# Side-chain swaps in a minibinder against a ScaI family restriction endonuclease

The binder covers a surface made of a loop near the target's N-terminus, the glutamate-rich helix that follows it, and a neighboring patch of aromatic and charged residues. The target is a ScaI family restriction endonuclease from Microbacteriaceae, possibly a single domain of it. All structures and outcomes here come from computation, not measurement.

Target sequence: MFWSRPKSSESPYFDVPDNERQAVTRELLREHPLSGQDVTNAVLDAWEDIFTSTIGVGRIGIDIFPTPQIMGFLLHELIPLRVSSSHNGWRKDSEASEKDLVFEPDLRFSTEVKTSSNSNLIYGNRSYGVENSGRGKKAKSGYYIAVNFQSWREAGRNQPRIRRVRFGWIDSTDWIAQTAETGQASSLPSIVYGSQLAIVFDD

Starting binder, 73 residues: QLEYEKTGKGLYYVYRWRIRQLRNDARDPATREALRRLEEELAAIRQRGGSSDELRAVYARVKQLALEVFRRR

The predicted pose of the binder on its target:
């Protein structure tokens, strides 16, 4: 299934024709305190921080080669650090109920970070696409930074690179729950990638 | 057609969305009513084909009310 679902009245895309979503997305990003370049810089800097790091005696990229999941976790920690160190009003989440990046002056600009070693797509938890408690569902609508990075396997003998950074808006209703035998994930329809997420970096 | 896309279609929808968010958070009846009237002003501007500058002027007043909403937090 890959057509858009009806937007709720709380979405910036409510009653917006499909062919006008990009214009809304441009204005949403213009309203955001971070520019696409700010986002790109934070992601690329955070990525390089990983490769200048050690875990005890283990140098990342020389002695140890963390799994894609661990690399993604490191980005989740380091991107907010880079943003907060360079931009007033931003901090990393302090509780699970908060967005990954919190903008204290206006919480509506707070931004989730999603990372994936998939070459093109990002995924959410199973709960992202399921109608459930207002806590989980509402926390998943908003601004997103989506990062696709190379796995060690994909990079071969080279240092893995950031493939793409997208910046935009995803509503909780955009996530499509998927059925799997173990560990379900949620995915996004093509119209979201095409009209609601702007590419701010493409390798 | 580029001129029509530049006449503030994206601005109208985003500003409407911001007003609705602020109104949902505002507890003061006077603030809620002021935000409702500002949304009506935006709709009127769009209906008559008004400019992006007209939309921005209404939104400047919305930003003032937003300061009051966040201050009470």
């Amino acid at each position: 299934m890959f057509w858009s679902r009806p937007k709720s009245s709380e979405s910036p895309y409510f009653d917006v024709p499909d062919n006008e979503r990009q214009a809304v997305t441009r204005e949403l990003l213009r309203e955001h305190p971070l520019s696409g370049q700010d986002v790109t810089n934070a992601v690329l800097d955070a990525w390089e921080d990983i490769f200048t790091s050690t875990i005890g005696v283990g140098r990342i990229g020389i002695d140890i080669f963390p799994t894609p999941q661990i690399m993604g976790f490191l980005l989740h920690e380091l991107i907010p650090l880079r943003v907060s160190s360079s931009h007033n009003g931003w901090r990393k989440d302090s509780e699970a109920s908060e967005k990954d990046l919190v903008f204290e002056p206006d919480l509506r600009f707070s931004t989730e970070v999603k990372t994936s070693s998939n070459s093109n797509l990002i995924y959410g938890n199973r709960s992202y696409g399921v109608e459930n408690s207002g806590r989980g569902k509402k926390a998943k609508s908003g601004y997103y930074i989506a990062v696709n990075f190379q796995s060690w396997r994909e990079a071969g003998r080279n240092q893995p690179r950031i493939r793409r950074v997208r910046f935009g808006w995803i509503d909780s209703t955009d996530w499509i729950a998927q059925t799997a035998e173990t560990g379900q994930a949620s995915s996004l329809p093509s119209i979201v990638y095409g009209s609601q997420l702007a590419i701010v970096f493409d390798d | 057609q580029l001129e029509y896309e530049k006449t503030g279609k994206g601005l109208y929808y985003v500003y409407r969305w911001r007003i609705r968010q602020l109104r949902n958070d505002a507890r003061d009846p006077a603030t809620r009513e002021a935000l409702r009237r500002l949304e009506e002003e935006l709709a009127a501007i769009r209906q008559r084909g008004g400019s992006s500058d007209e939309l921005r002027a209404v939104y400047a007043r919305v930003k003032q009310l937003a300061l009051e909403v966040f201050r009470r937090r």

Helix 1 of the binder forms the starting interface. Its Leu11, Tyr13 and Val14 lie along the target helix, and its Trp17 rests against target Ser11, Pro12, Leu28 and Trp169. Binder Lys9, Arg18 and Asp25 form salt bridges with target Glu20, Asp106 and Arg108, respectively. Each step is made on the best design so far and compared with it.

## The N-terminal loop and the Arg108 patch

Step 1 makes the swap N24R, and the modelled interface improves. Binder Asn24 has no stable partner, whereas Arg24 hydrogen-bonds to the backbone of target Ser9 and lies against target Glu10. The longer, positive side chain probably reaches an acidic stretch of loop that asparagine cannot. N24R is carried forward.

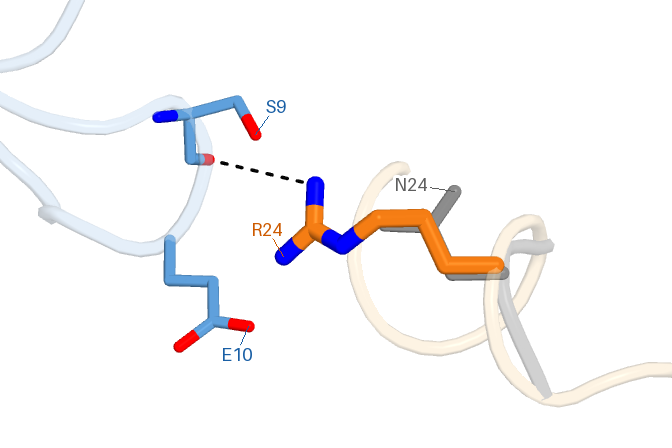
N24R beside target Ser9 and Glu10, with the old binder laid onto the new pose, the old side chain gray, the new one orange and target residues blue. Each close-up shows one of several predicted models, with close polar atoms joined by dashes; the text counts only contacts that most of the models share.

Step 2 combines R18T with R56Y and is disfavored by the calculation. In the best design so far, binder Arg18 pairs with target Glu31 while sitting near the like charge of target Arg108. Thr18 loses that salt bridge and only grazes Arg108. On binder helix 3, Tyr56 removes a positive charge near target Arg30 but finds no lasting contact, and binder Trp17 also leaves target Ser11. The lost bridge may outweigh any relief from repulsion, though the swaps are not separated.

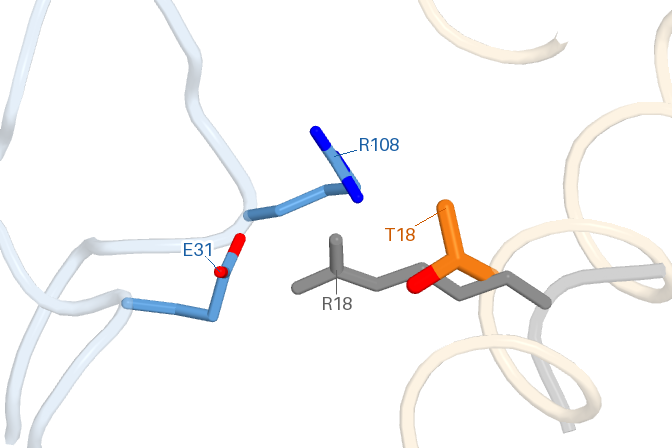
R18T with target Glu31 and Arg108.

Step 3, R16P with W17I, is far inferior by the score. Binder Arg16 normally hydrogen-bonds to the backbone of target Phe14 and Asp15, while Trp17 bonds to that of target Glu10 and supplies broad packing. The variant cannot be placed reliably, so its contacts are unknown. Proline may distort helix 1, and isoleucine covers much less surface than an aromatic ring.

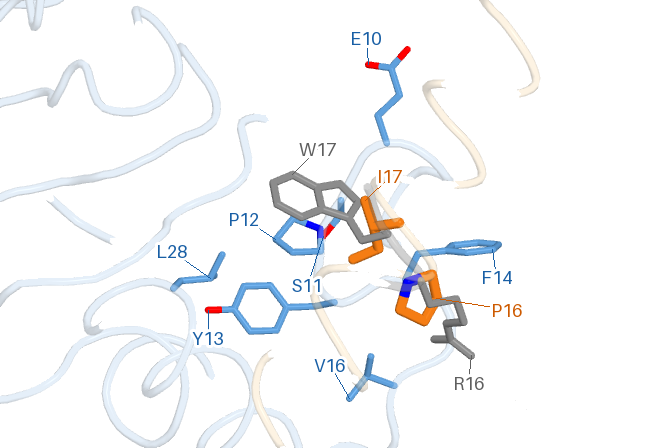
W17I and R16P laid onto the earlier design's pose, with target Glu10, Ser11, Pro12, Tyr13, Phe14, Val16 and Leu28.

For step 4, R18I with R56W, the predicted effect is strongly negative. Binder Ile18 gives up the bridge to target Glu31 and scarcely reaches target Arg108, while binder Trp56 has no consistent partner. A new salt bridge from binder Arg24 to target Glu10 does not compensate. The contacts do not explain why this pair fares so much more poorly than that of step 2.

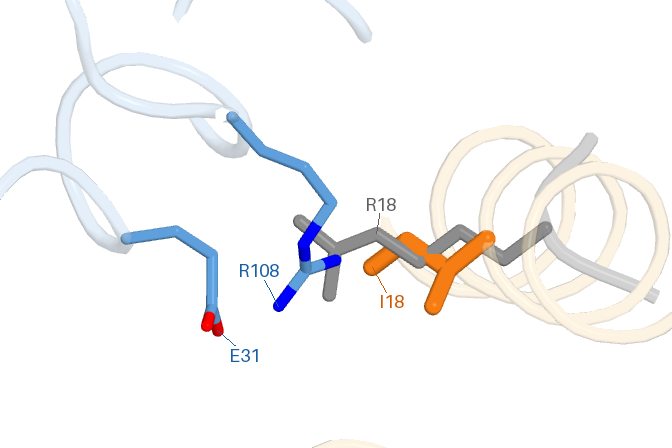
R18I with target Glu31 and Arg108.

## The start of binder helix 1 and the Trp169 site

With Y4E in step 5, the modelled interaction gets stronger. Neither tyrosine nor glutamate at binder position 4 steadily touches the target, but neighboring Glu3 gains a salt bridge to target Arg26. The benefit therefore appears indirect. Y4E is kept.

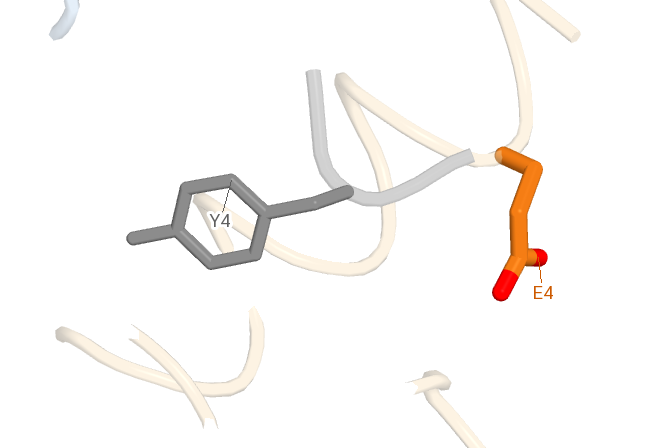
Y4E, with the old binder laid onto the new pose and no target residue close enough to draw.

Step 6 introduces G10E, and the modelled interface deteriorates. Binder Gly10 lightly brushes target Ala23, Val24 and Glu27; the glutamate presses against them, and the pose shifts. Contacts form elsewhere, including a bridge from binder Arg18 to target Asp106, but binder Glu3 loses target Arg26 and binder Tyr13 loses its hydrogen bond to target Glu20. A side chain here probably crowds the two helices, and this one also brings negative charge toward Glu27.

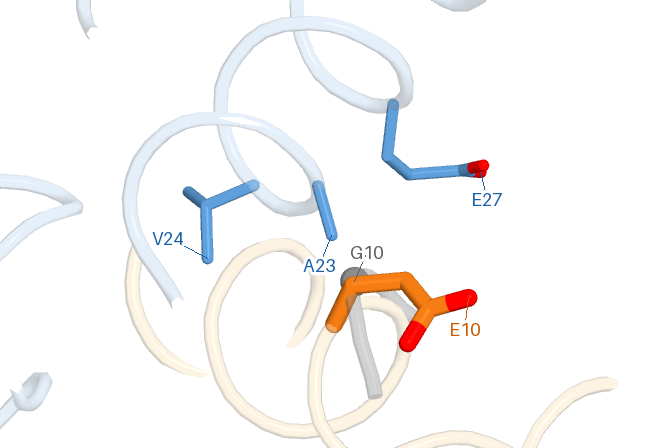
G10E with target Ala23, Val24 and Glu27.

Step 7 pairs G8V with W17F and is favored by the calculation. Binder position 8 has no persistent contact before or after. Phe17 keeps the packing against target Ser11, Pro12 and Trp169, loses Leu28, and rests on Glu10 instead of hydrogen-bonding to it. Binder Arg18 gains a hydrogen bond to target Tyr143, and binder Val14 and Gln21 add packing, although binder Arg16 lets go of target Asp15. The smaller ring may seat better, or valine may stiffen the helix relative to glycine; neither swap can take the credit alone. Both are carried forward.

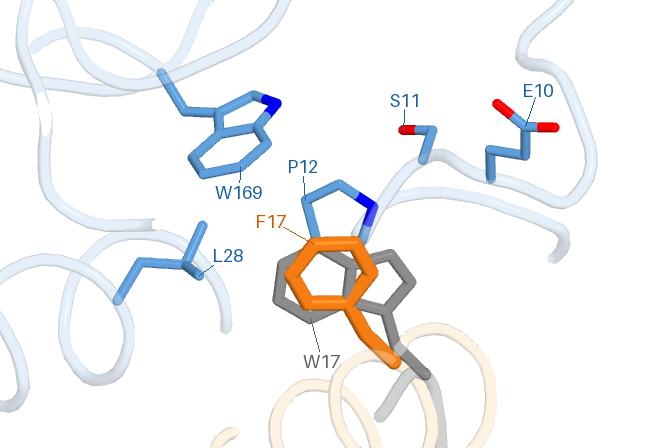
W17F with target Glu10, Ser11, Pro12, Leu28 and Trp169.

## The rim of the interface

Step 8, Y59F, leaves the modelled interface about as good as before. Tyr59 on binder helix 3 only skims target Glu31 and Arg108, and Phe59 skims Glu31 alone. The hydroxyl seems to matter little, and tyrosine stays.

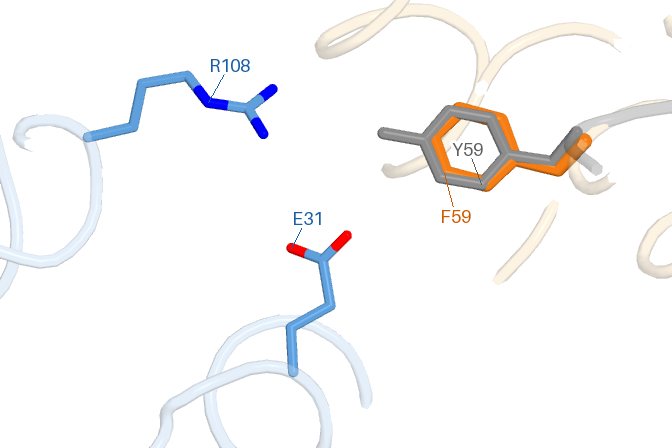
Y59F with target Glu31 and Arg108.

The predicted effect of E3D in step 9 is neutral. The shorter binder Asp3 loses the salt bridge to target Arg26, which suggests that this bridge is worth little and may not account for step 5. Glu3 is retained.

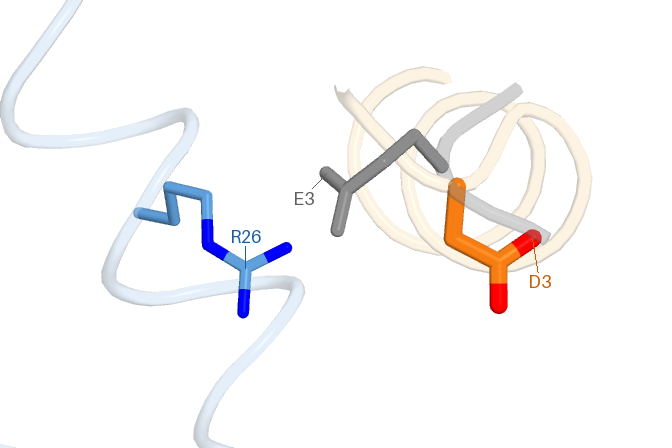
E3D with target Arg26.

## The target helix and its flanks

In step 10, Y13R is inferior by the score. Binder Arg13 still lies against target Val16 and Val24, and it replaces the hydrogen bond to target Glu20 with a salt bridge. No lost contact explains the result, but a flat ring may cover the valines better than a flexible, charged chain.

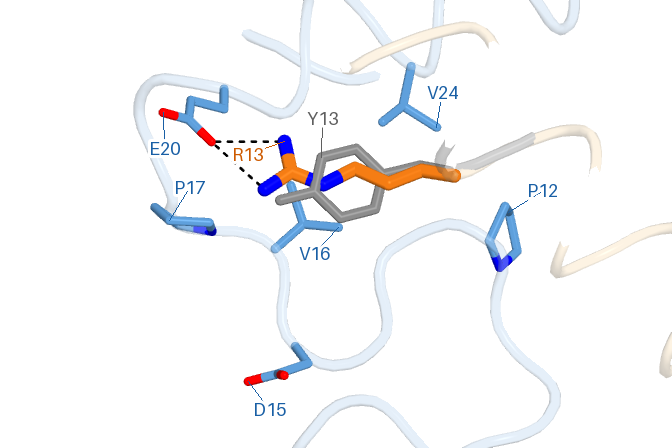
Y13R with target Pro12, Asp15, Val16, Pro17, Glu20 and Val24.

Step 11 makes the swap G10W, and the modelled interaction gets much weaker. Where glycine sits close to target Ala23, Val24 and Glu27, tryptophan engages only Ala23. Binder Phe17 loses target Glu10 and Ser11, and binder Glu3 loses its bridge, despite new contacts with target Ser9, Arg108 and Phe109. The bulky ring plausibly levers helix 1 out of place.

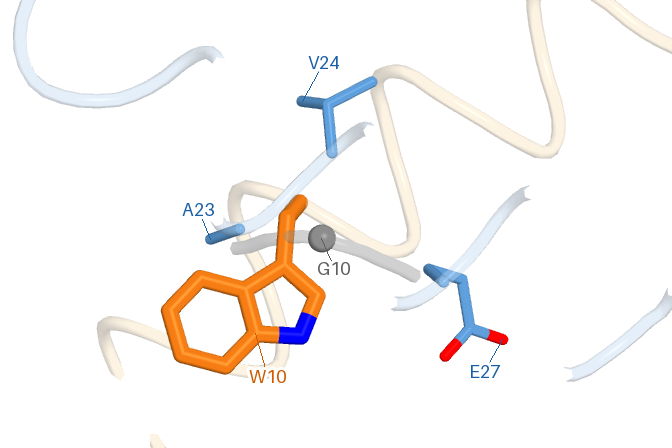
G10W with target Ala23, Val24 and Glu27.

The calculation strongly disfavors step 12, L11F with Y13D. Beforehand, binder Leu11 rests on target Glu27 and binder Tyr13 covers target Val16 and Val24; afterward, no dependable pose emerges. Aspartate would remove the ring and put a negative charge near target Glu20, though L11F may contribute too.

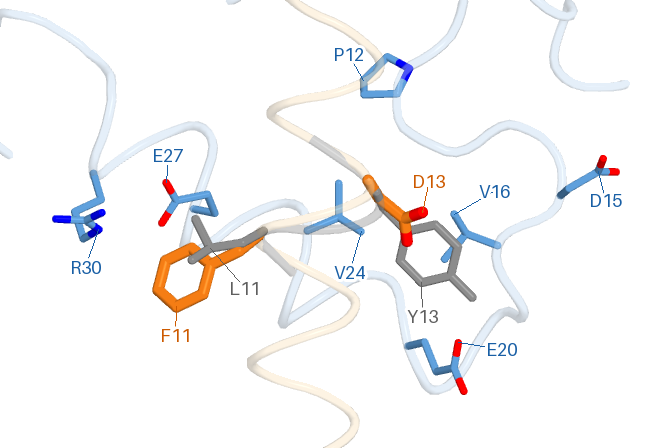
Y13D and L11F with target Pro12, Asp15, Val16, Glu20, Val24, Glu27 and Arg30.

R18H, in step 13, has a negative predicted effect. Binder His18 hydrogen-bonds to target Arg108 and leans on Phe109, but lacks arginine's links to target Glu31 and Tyr143. Binder Leu22 and Phe70 gain packing, while binder Tyr13 loses its hydrogen bond. This single swap supports the inference from steps 2 and 4 that arginine's reach and charge suit the site.

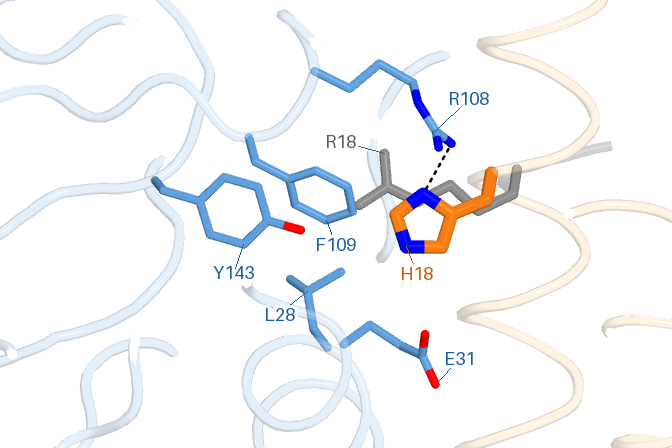
R18H with target Leu28, Glu31, Arg108, Phe109 and Tyr143.

Step 14 brings G10N together with L11K, and the modelled interface deteriorates sharply. Binder Asn10 contacts only target Ala23. Binder Lys11 trades packing on target Glu27 for a salt bridge, but also approaches the positive target Arg30. Binder Glu3, Tyr13 and Val14 lose interactions with target Arg26, Glu20 and Val24, respectively. Crowding at position 10 would fit steps 6 and 11, although the lysine's share is unresolved.

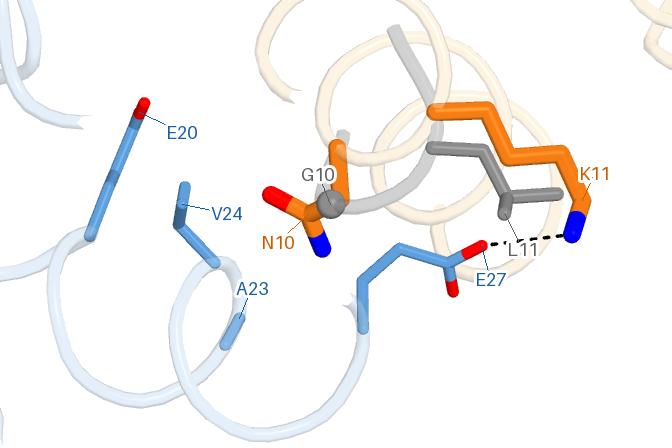
G10N and L11K with target Glu20, Ala23, Val24 and Glu27.

Step 15, V14M, is about level by the score. Binder Met14 keeps target Glu27 and Leu28 and exchanges Val24 for Glu31. The site apparently accepts either nonpolar side chain, and valine stays.

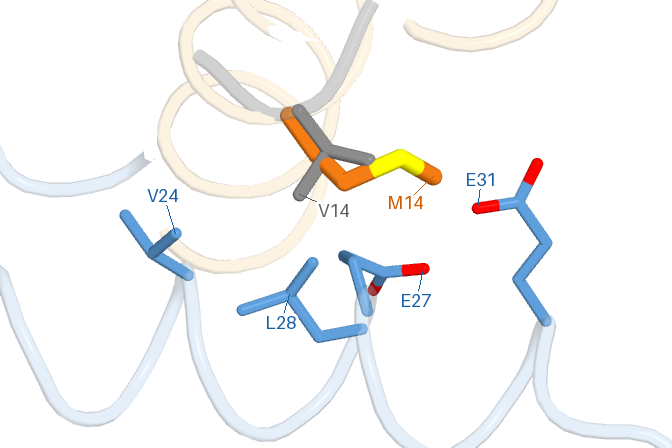
V14M with target Val24, Glu27, Leu28 and Glu31.

With Q21I in step 16, the modelled interaction is essentially unchanged. Binder Gln21 lies against target Arg108, whereas Ile21 lies against target Glu10. One contact seems to substitute for the other, and the swap is not kept.

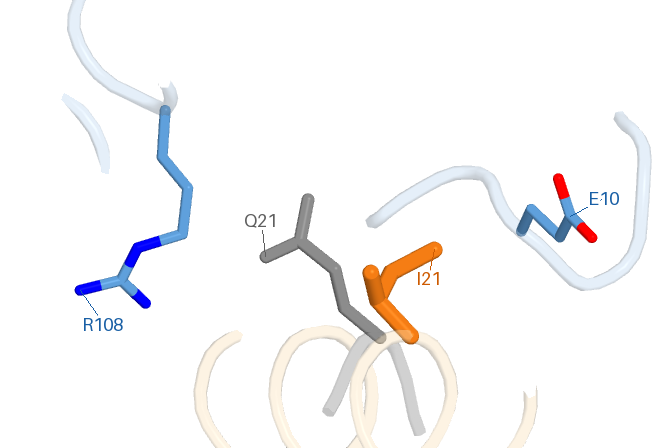
Q21I with target Glu10 and Arg108.

## The interface as a whole

The best design overall comes from step 7 and carries Y4E, G8V, W17F and N24R. It is far superior to the start by the score, and its interface is predicted with confidence.

Final binder: QLEEEKTVKGLYYVYRFRIRQLRRDARDPATREALRRLEEELAAIRQRGGSSDELRAVYARVKQLALEVFRRR

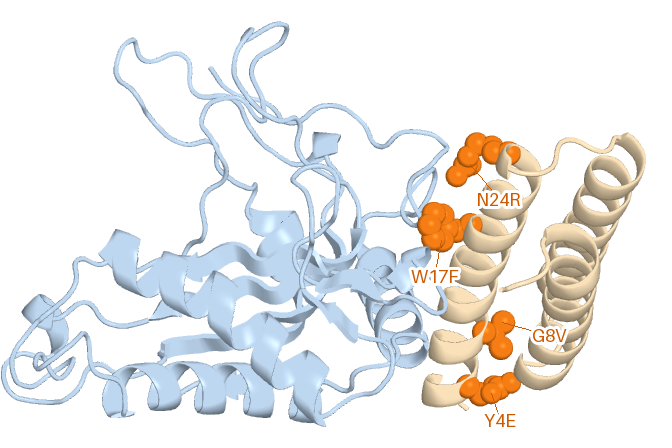
The final complex, with the target pale blue, the binder pale orange and side chains that differ from the start as orange spheres.

The predictions favor a binder whose helix 1 lies close against the target helix, with glycine at position 10 and tyrosine at 13 covering target Val16 and Val24. Nonpolar residues serve at binder positions 11 and 14, the latter accepting valine or methionine. An aromatic ring at 17, phenylalanine in the best design, meets target Pro12 and Trp169. Arginine is favored at 18, reaching target Glu31 and Tyr143, and at 24, reaching the N-terminal loop. Glutamate at 4 appears to help indirectly, while positions 3, 21 and 59 tolerate the swaps tried.

The predictions argue against adding a side chain at binder position 10, replacing the ring at 13 with a charged residue, or shortening Arg18. Proline at 16 with isoleucine at 17 is also disfavored, though these are tested only together. A new salt bridge does not reliably make up for disturbed packing on this surface.